# Designing a nanobody against a lipocalin-like domain-containing protein

The target is a lipocalin-like domain-containing protein from Bacteroidota.

Target sequence: MTSLSASGATTTVTSGTWKITLYDDSGNNETSDYTSYSFKFEDDGTLKATSGGTTHLGTWSISDDDDSPEDIDLNIFFAAPEKLEELTDDWDILEYTSSQIRLRDVSGGSGETDLLTFELI

Starting nanobody, numbered sequentially rather than by an antibody scheme: QVQLQESGGGLVQSGGSLRLSCAASRNDQQLKSAGWYRQAPGNQRELVASIPLYATALYVDSVKGRFTISRDIAENTVYLQMNSLNPEDTAVYYCKGYSKRGKRADVYWGKGTQVTVSS

In silico complex, binder last:
Amino acid sequence: MTSLSASGATTTVTSGTWKITLYDDSGNNETSDYTSYSFKFEDDGTLKATSGGTTHLGTWSISDDDDSPEDIDLNIFFAAPEKLEELTDDWDILEYTSSQIRLRDVSGGSGETDLLTFELI
Amino acid sequence: QVQLQESGGGLVQSGGSLRLSCAASRNDQQLKSAGWYRQAPGNQRELVASIPLYATALYVDSVKGRFTISRDIAENTVYLQMNSLNPEDTAVYYCKGYSKRGKRADVYWGKGTQVTVSS
Repeated sequence: MTSLSASGATTTVTSGTWKITLYDDSGNNETSDYTSYSFKFEDDGTLKATSGGTTHLGTWSISDDDDSPEDIDLNIFFAAPEKLEELTDDWDILEYTSSQIRLRDVSGGSGETDLLTFELI
Repeated sequence: QVQLQESGGGLVQSGGSLRLSCAASRNDQQLKSAGWYRQAPGNQRELVASIPLYATALYVDSVKGRFTISRDIAENTVYLQMNSLNPEDTAVYYCKGYSKRGKRADVYWGKGTQVTVSS
């Protein structure tokens, strides 16, 4: 029985370098678009996505929800390129382990569900 | 179709300040992220600053400490406060908005507003 916490999630995401092993965009599995990227969540809130010799900068943060204290979000932002921009969201953390982070987002209005999973490299 | 409406550009002397505003034409359309880009003559359009709903704003190094991006979520408006302007900041400044509904992503651009910084 391990409860989610903002500090635990922060320790987990900053512990190493991650790859995307699932991106399901409203029922469309787009994981193959991300197989070349590695992700590093830096302590200062910088998020680096590296593919080949190129690094794209974004930001990240972890927040908790006062109304639902077990709802911990991993907030991800990239301004470019388009495929990284698509990852921009306040992702609900479903679970994390030392090697896996499972995320979900439910779109407002439509109710559609996106899934995003990182695994430690 | 949603239009982004920019305002606040103009001519300013070096060291001066300007505040750009960008509002969506419909207040009921919420952008997942919004930002400012600029294009000087002969150059590619480049990111200046961008801000999502949920995370920290992103700035290019050349404007850090001088420019501040912010949003008024209720008014669906994004602002760029530009301080300590220098002639290298002269450009057309474009607002960009990004939204996504299910599998469809929509990118919106404003028409641009000229910022001219005189020496």

All structures and outcomes here are computed predictions that no measurement has confirmed.

## CDR1 and CDR3 at the acidic surface

Problem: Is it true, as my colleague thinks, that the K32R variant binds the target more poorly than the starting nanobody?

Solution: Yes, predicted binding is far weaker. The binder's Lys32, in CDR1, forms a salt bridge with target Asp89. Arginine keeps the charge, yet the variant has no reliable docking position, perhaps because the broader guanidinium group fits badly. The starting design remains the parent sequence, the best so far and the basis for the next variant.

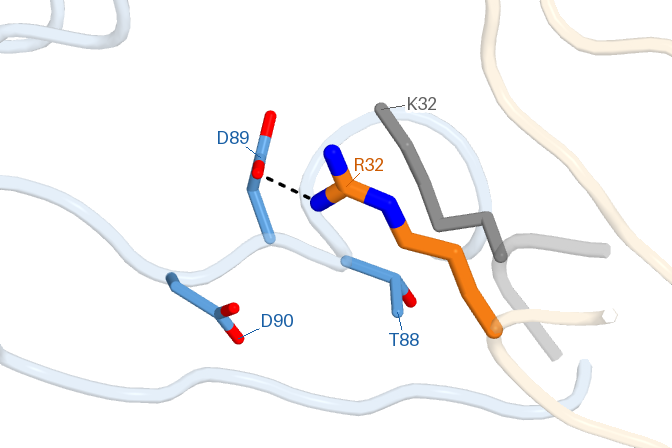
K32R beside target Thr88, Asp89 and Asp90, with the old side chain gray, the new one orange and target residues blue. Throughout, dashed lines are the polar contacts of just the one model drawn; the discussion ignores those that don't recur across predictions.

Problem: What does G102L do to the binder's affinity for the target?

Solution: It lowers the predicted affinity. Gly102 in CDR3 only brushes target Asp25, Ser26 and Glu112, and with leucine the binder's placement becomes uncertain. Such light contacts do not explain the loss. Glycine stays.

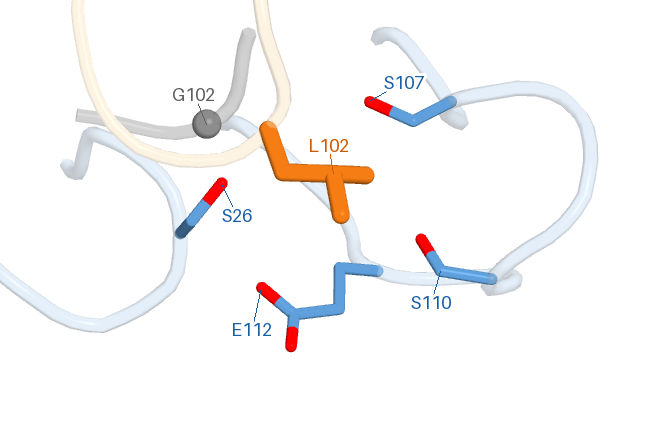
G102L near target Ser26, Ser107, Ser110 and Glu112.

Problem: Give a verdict on A105H: tighter, looser, or the same binding?

Solution: Tighter, as modelled. Ala105 in CDR3 has no lasting contact, whereas histidine hydrogen-bonds to target Asp25 and rests against Glu86. A polar ring that donates hydrogen bonds plausibly suits these carboxylates, which alanine is too short to engage. Meanwhile, the binder's Lys100 moves its salt bridge from target Asp25 to Asp89. A105H joins the parent sequence.

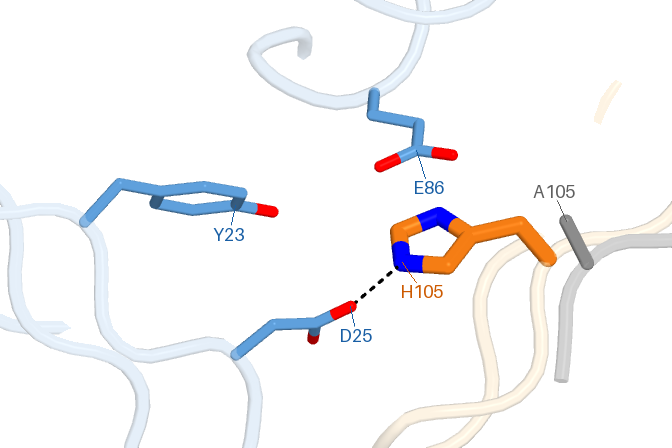
A105H with target Tyr23, Asp25 and Glu86.

## CDR2 and CDR3 around target Phe77, Glu85 and Asp25

Problem: Could you help me understand the effect of P52N/L58I on how well the binder recognises the target?

Solution: Recognition is predicted to improve. Both mutations lie in CDR2. Asn52 sits against target Phe77, as proline does. Leu58 touches target Leu57 and Phe77, while Ile58 meets Gly58, Thr59, Phe77 and Phe78, so its different branching may fit this surface better.

Elsewhere, the binder's Tyr54 gains a hydrogen bond to target Asp90, and its Lys100 regains the bridge to Asp25. Binder Ser50 leaves target Phe77, and two hydrogen bonds involving backbone disappear, from binder Thr56 to target Thr59 and from binder Lys96 to target Ala79. Both mutations are carried forward, and neither can be credited alone.

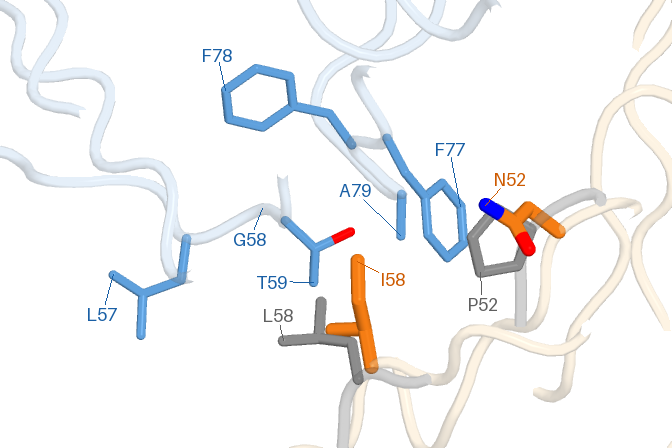
P52N/L58I with target Leu57, Gly58, Thr59, Phe77 and Phe78.

Problem: My colleague thinks the Y98L variant binds more poorly than the parent sequence. Do you agree?

Solution: Yes, computed binding is much poorer. Tyr98 in CDR3 lies against target Glu85. Leucine keeps that contact and adds target Thr88, and binder Ser50 returns to target Phe77. However, the binder's His105 loses its hydrogen bond and packing with target Asp25, and its Gly102 loses a backbone hydrogen bond to target Ser26. In this parent sequence, the ring may help position the loop. Tyrosine stays.

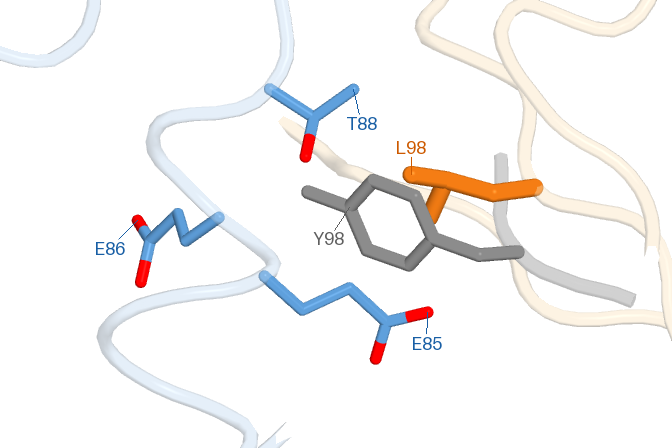
Y98L beside target Glu85, Glu86 and Thr88.

Problem: What does H105K do to affinity?

Solution: It lowers the expected affinity. Lysine replaces histidine's hydrogen bond and packing at target Asp25 with a salt bridge, and still touches Glu86. The backbone hydrogen bond from binder Gly102 to target Ser26 is lost. Even among acidic residues, the ring's fit seems to matter more here than a full positive charge. His105 is retained.

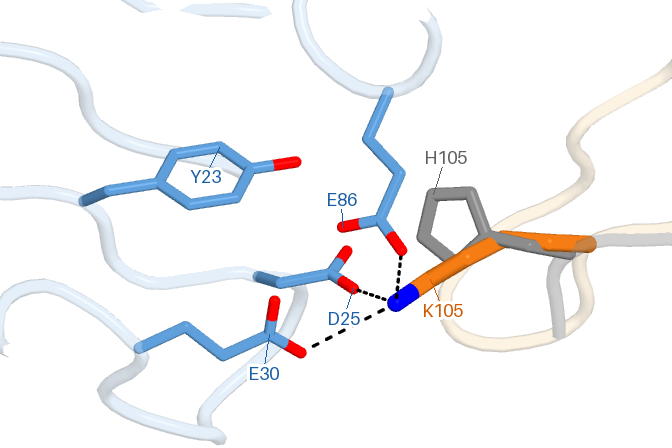
H105K with target Tyr23, Asp25, Glu30 and Glu86.

## CDR2 beside target Phe77 and Asp90

Problem: What is your verdict on I51W: tighter, looser, or the same?

Solution: Far looser, by prediction. Ile51 in CDR2 only grazes target Phe77, yet the tryptophan variant finds no convincing bound arrangement. This position usually points into a nanobody's core, so a bulky indole may distort the loop from beneath. The mutation is dropped.

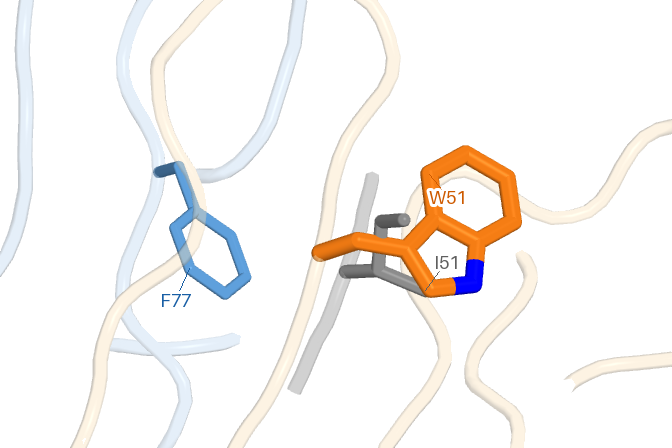
I51W near target Phe77.

Problem: I wonder how I51V affects recognition of the target.

Solution: Modelled recognition looks essentially the same. Valine makes the same marginal contact with target Phe77. It is a branched hydrophobic residue just one carbon smaller, and probably fills the same structural role. The parent sequence keeps Ile51.

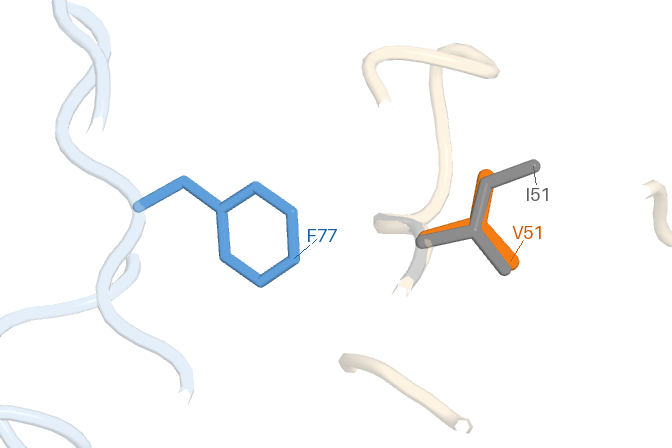
I51V near target Phe77.

Problem: Is my colleague right that the Y54R variant binds more poorly than the parent sequence?

Solution: No, it is predicted to bind more strongly. Tyr54 in CDR2 touches target Asp90 and hydrogen-bonds to it. Arginine keeps the packing, forms a salt bridge with that aspartate and also leans on target Asn75. Its long, positively charged side chain appears well matched to this acidic spot. Y54R enters the parent sequence.

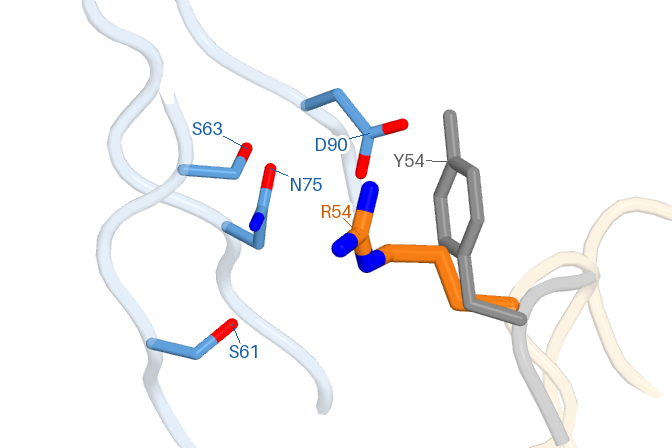
Y54R with target Ser61, Ser63, Asn75 and Asp90.

## The loops facing target Asp25, Phe77 and Asp90

Problem: What does H105Y do to the binder's affinity?

Solution: It sharply lowers the computed affinity. The binder's His105 hydrogen-bonds to target Asp25 and fits against both Asp25 and Glu86. With tyrosine, no dependable complex emerges. Tyrosine can also donate a hydrogen bond, but its larger ring may carry the donor too far or crowd the site. Histidine stays.

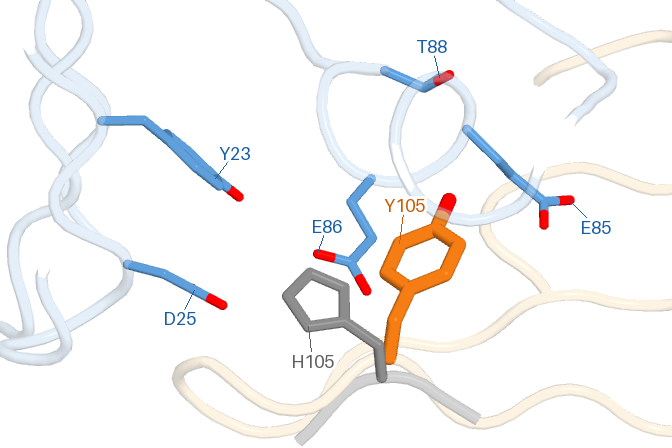
H105Y laid onto the parent sequence's pose, with target Tyr23, Asp25, Glu85, Glu86 and Thr88.

Problem: Give a verdict on N52S: tighter, looser, or unchanged?

Solution: Looser, in the prediction. Serine still touches target Phe77, but three other contacts vanish: binder Leu47 with target Ala79, binder Thr56 with target Phe77, and the salt bridge from binder Lys100 to target Asp25. The shorter side chain may let the nanobody settle differently. Asn52 is kept.

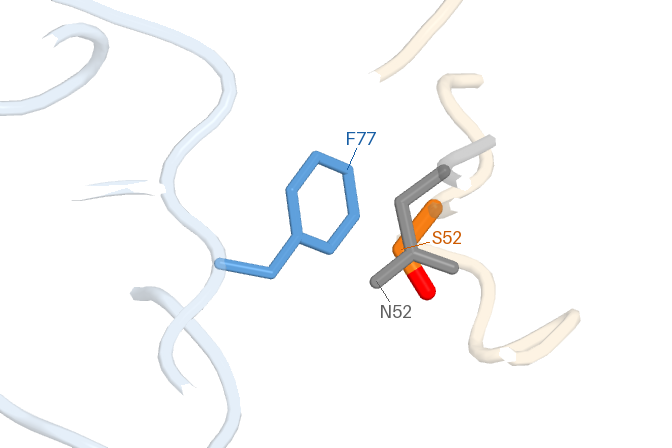
N52S beside target Phe77.

Problem: Can you help me understand what N52I/H105N does to recognition?

Solution: Predicted recognition suffers greatly, and the binder cannot be placed with confidence. In the parent sequence, Asn52 meets target Phe77, while His105 engages target Asp25 and Glu86. Isoleucine's branching might strain CDR2, or asparagine might fail to replace the histidine ring, but this variant cannot separate the two effects. Neither mutation is adopted.

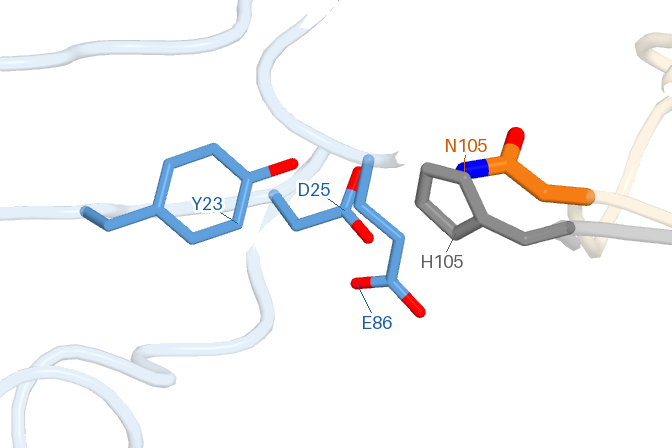
H105N laid onto the parent sequence's pose, with target Tyr23, Asp25 and Glu86.

Problem: My colleague suspects that the R54S variant binds more poorly than the parent sequence. What is your opinion?

Solution: The prediction agrees with your colleague. The binder's Arg54 lies against target Asn75 and Asp90 and forms a salt bridge with the latter, while serine scarcely reaches Asp90. Losing both length and charge probably accounts for the decline. Arginine stays.

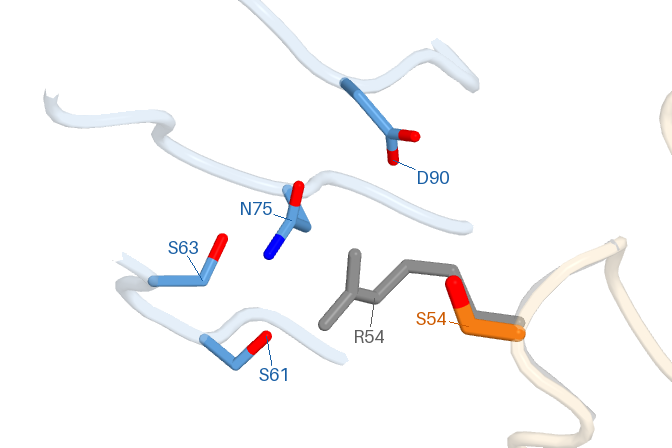
R54S with target Ser61, Ser63, Asn75 and Asp90.

Problem: What happens to affinity with R54K?

Solution: Modelled affinity falls. Lysine preserves the contact with target Asn75 but loses both the packing and the salt bridge at Asp90. Positive charge alone seems insufficient, and arginine's extra reach and flat, forked tip may be what engages the carboxylate. The parent sequence keeps Arg54.

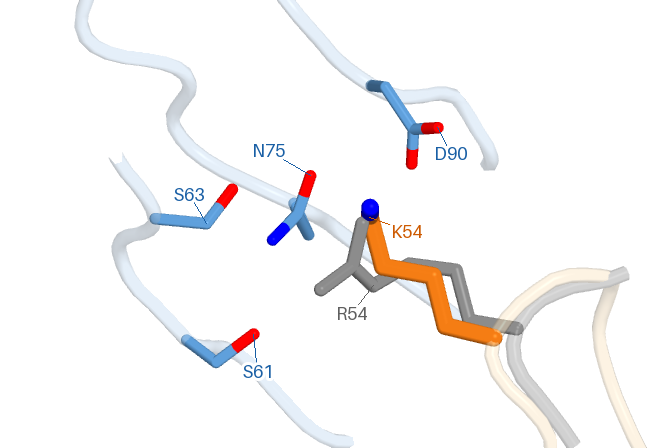
R54K with target Ser61, Ser63, Asn75 and Asp90.

## The target's acidic helix and its surroundings

Problem: Your verdict on V107H, please: tighter, looser, or the same?

Solution: Tighter, as computed. Val107 in CDR3 hardly meets the helical target residues Glu82 and Glu85. Histidine settles against Glu82 and hydrogen-bonds to target Glu86, suggesting that a polar ring suits these glutamates better than a short hydrophobic group. In addition, binder Ser33 gains a hydrogen bond to target Glu85, while binder Ser50 and Lys96 come to touch target Ala79 and Glu82, respectively. V107H is carried forward.

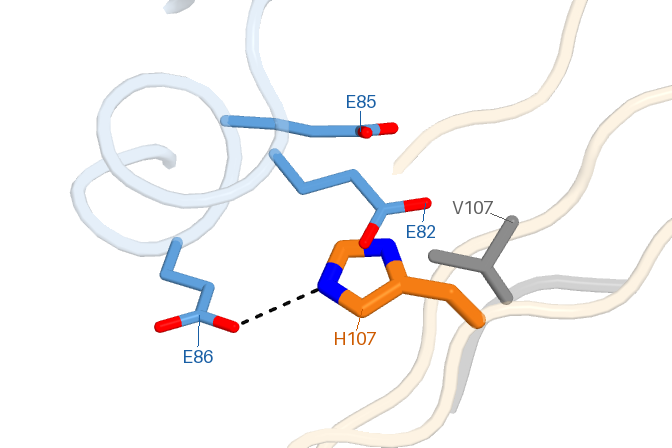
V107H with target Glu82, Glu85 and Glu86.

Problem: I wonder what I51V does to recognition in this updated parent sequence.

Solution: Predicted recognition is again about the same. Both side chains only skim target Phe77, so the missing carbon seems to matter little with binder Arg54 and His107 present, just as without them. Ile51 remains.

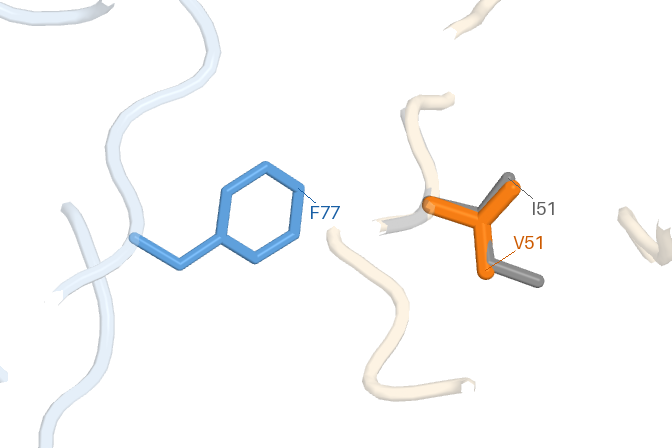
I51V beside target Phe77.

Problem: Is it true, as my colleague believes, that the Y98F variant binds more poorly than the parent sequence?

Solution: No, expected binding is comparable. Phenylalanine rests on target Glu85 and Glu86 just as tyrosine does, which suggests the hydroxyl contributes little. The binder's His105 adds a contact with target Tyr23 and a hydrogen bond to Glu86, without a clear net benefit. Tyr98 is retained.

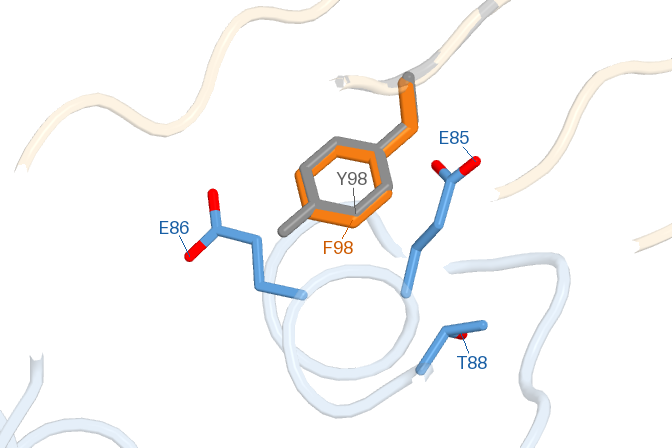
Y98F with target Glu85, Glu86 and Thr88.

Problem: What does Y98L do to the affinity of the current parent sequence?

Solution: Nothing meaningful, as predicted affinity holds steady. Leucine keeps target Glu85 but gives up Glu86. Binder Lys32 trades its salt bridge with target Asp89 for hydrogen bonds to the backbone of Glu86 and Thr88. Binder Ser50 replaces Ser33 against target Phe77, and binder His105 loses its packing with target Asp25.

The same mutation is very costly before Y54R and V107H are present. Their added contacts may make the interface less dependent on the ring at binder position 98. With no gain, tyrosine stays.

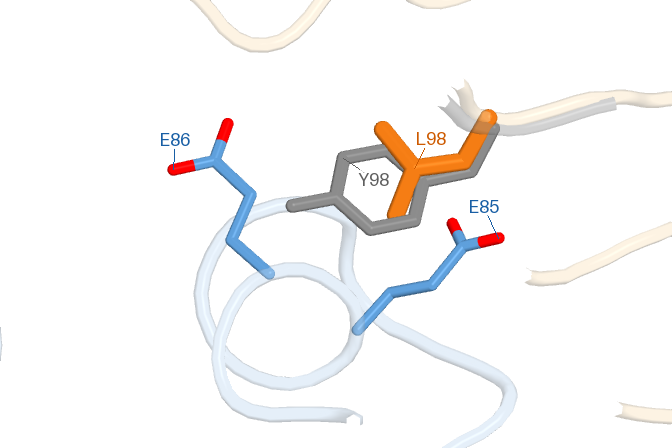
Y98L with target Glu85 and Glu86.

Problem: Give a verdict on G102Y: tighter, looser, or the same binding?

Solution: About the same, as modelled. The binder's Gly102 makes a backbone hydrogen bond to target Ser26, whereas tyrosine only brushes Glu112. Binder His105 gains a hydrogen bond to target Glu30 and loses packing with Asp25, so the changes may offset each other. Bulk alone is therefore a doubtful explanation for the G102L result, although that variant has a different parent sequence. Glycine is kept.

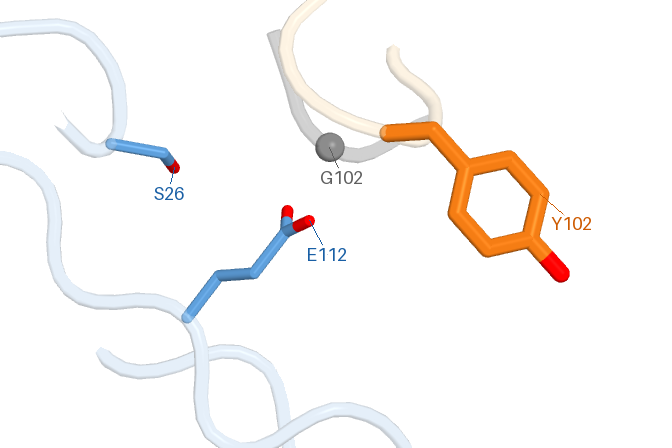
G102Y near target Ser26 and Glu112.

## The whole interface

The best design carries P52N/Y54R/L58I/A105H/V107H. It is predicted to bind far better than the starting nanobody, and its interface is modelled with confidence.

Final sequence: QVQLQESGGGLVQSGGSLRLSCAASRNDQQLKSAGWYRQAPGNQRELVASINLRATAIYVDSVKGRFTISRDIAENTVYLQMNSLNPEDTAVYYCKGYSKRGKRHDHYWGKGTQVTVSS

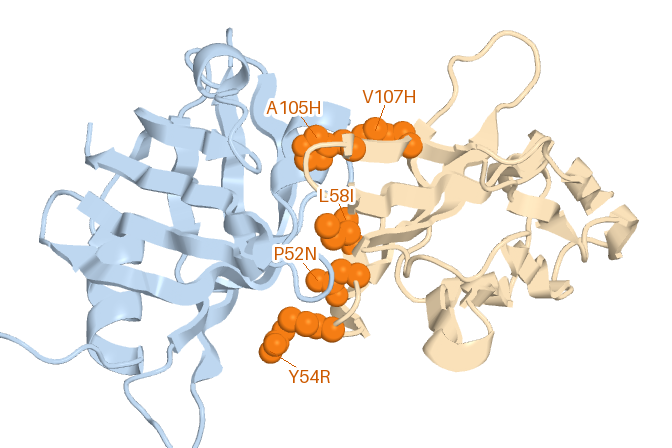
The whole final complex, with the target pale blue, the binder pale orange and the side chains that differ from the start as orange spheres.

The predictions favor a binder that meets this target's acidic residues with well-fitted hydrogen-bond donors and positive charges. In CDR3, that means histidine at 105 for target Asp25 and Glu86, and histidine at 107 for target Glu82 and Glu86. Binder position 32 favors lysine over arginine opposite target Asp89. Position 54 favors arginine beside target Asn75 and Asp90, although the final model shows packing there without the salt bridge. Binder Lys96 bridges to target Glu85, and binder Lys100 to target Asp25 and Asp114, but no variant tests either.

Around target Phe77, the predictions favor the binder's Asn52 together with Ile58, supported by isoleucine or valine at 51. Binder position 98 accepts tyrosine or phenylalanine against the target's helix, and tolerates leucine only in the parent sequence carrying Arg54 and His107. Neither replacement improves on glycine at 102.

The predictions argue against tryptophan at binder position 51, serine at 52, serine or lysine at 54, and lysine or tyrosine at 105. Even on such an acidic surface, a positive charge appears to help only when the side chain's length and shape also fit.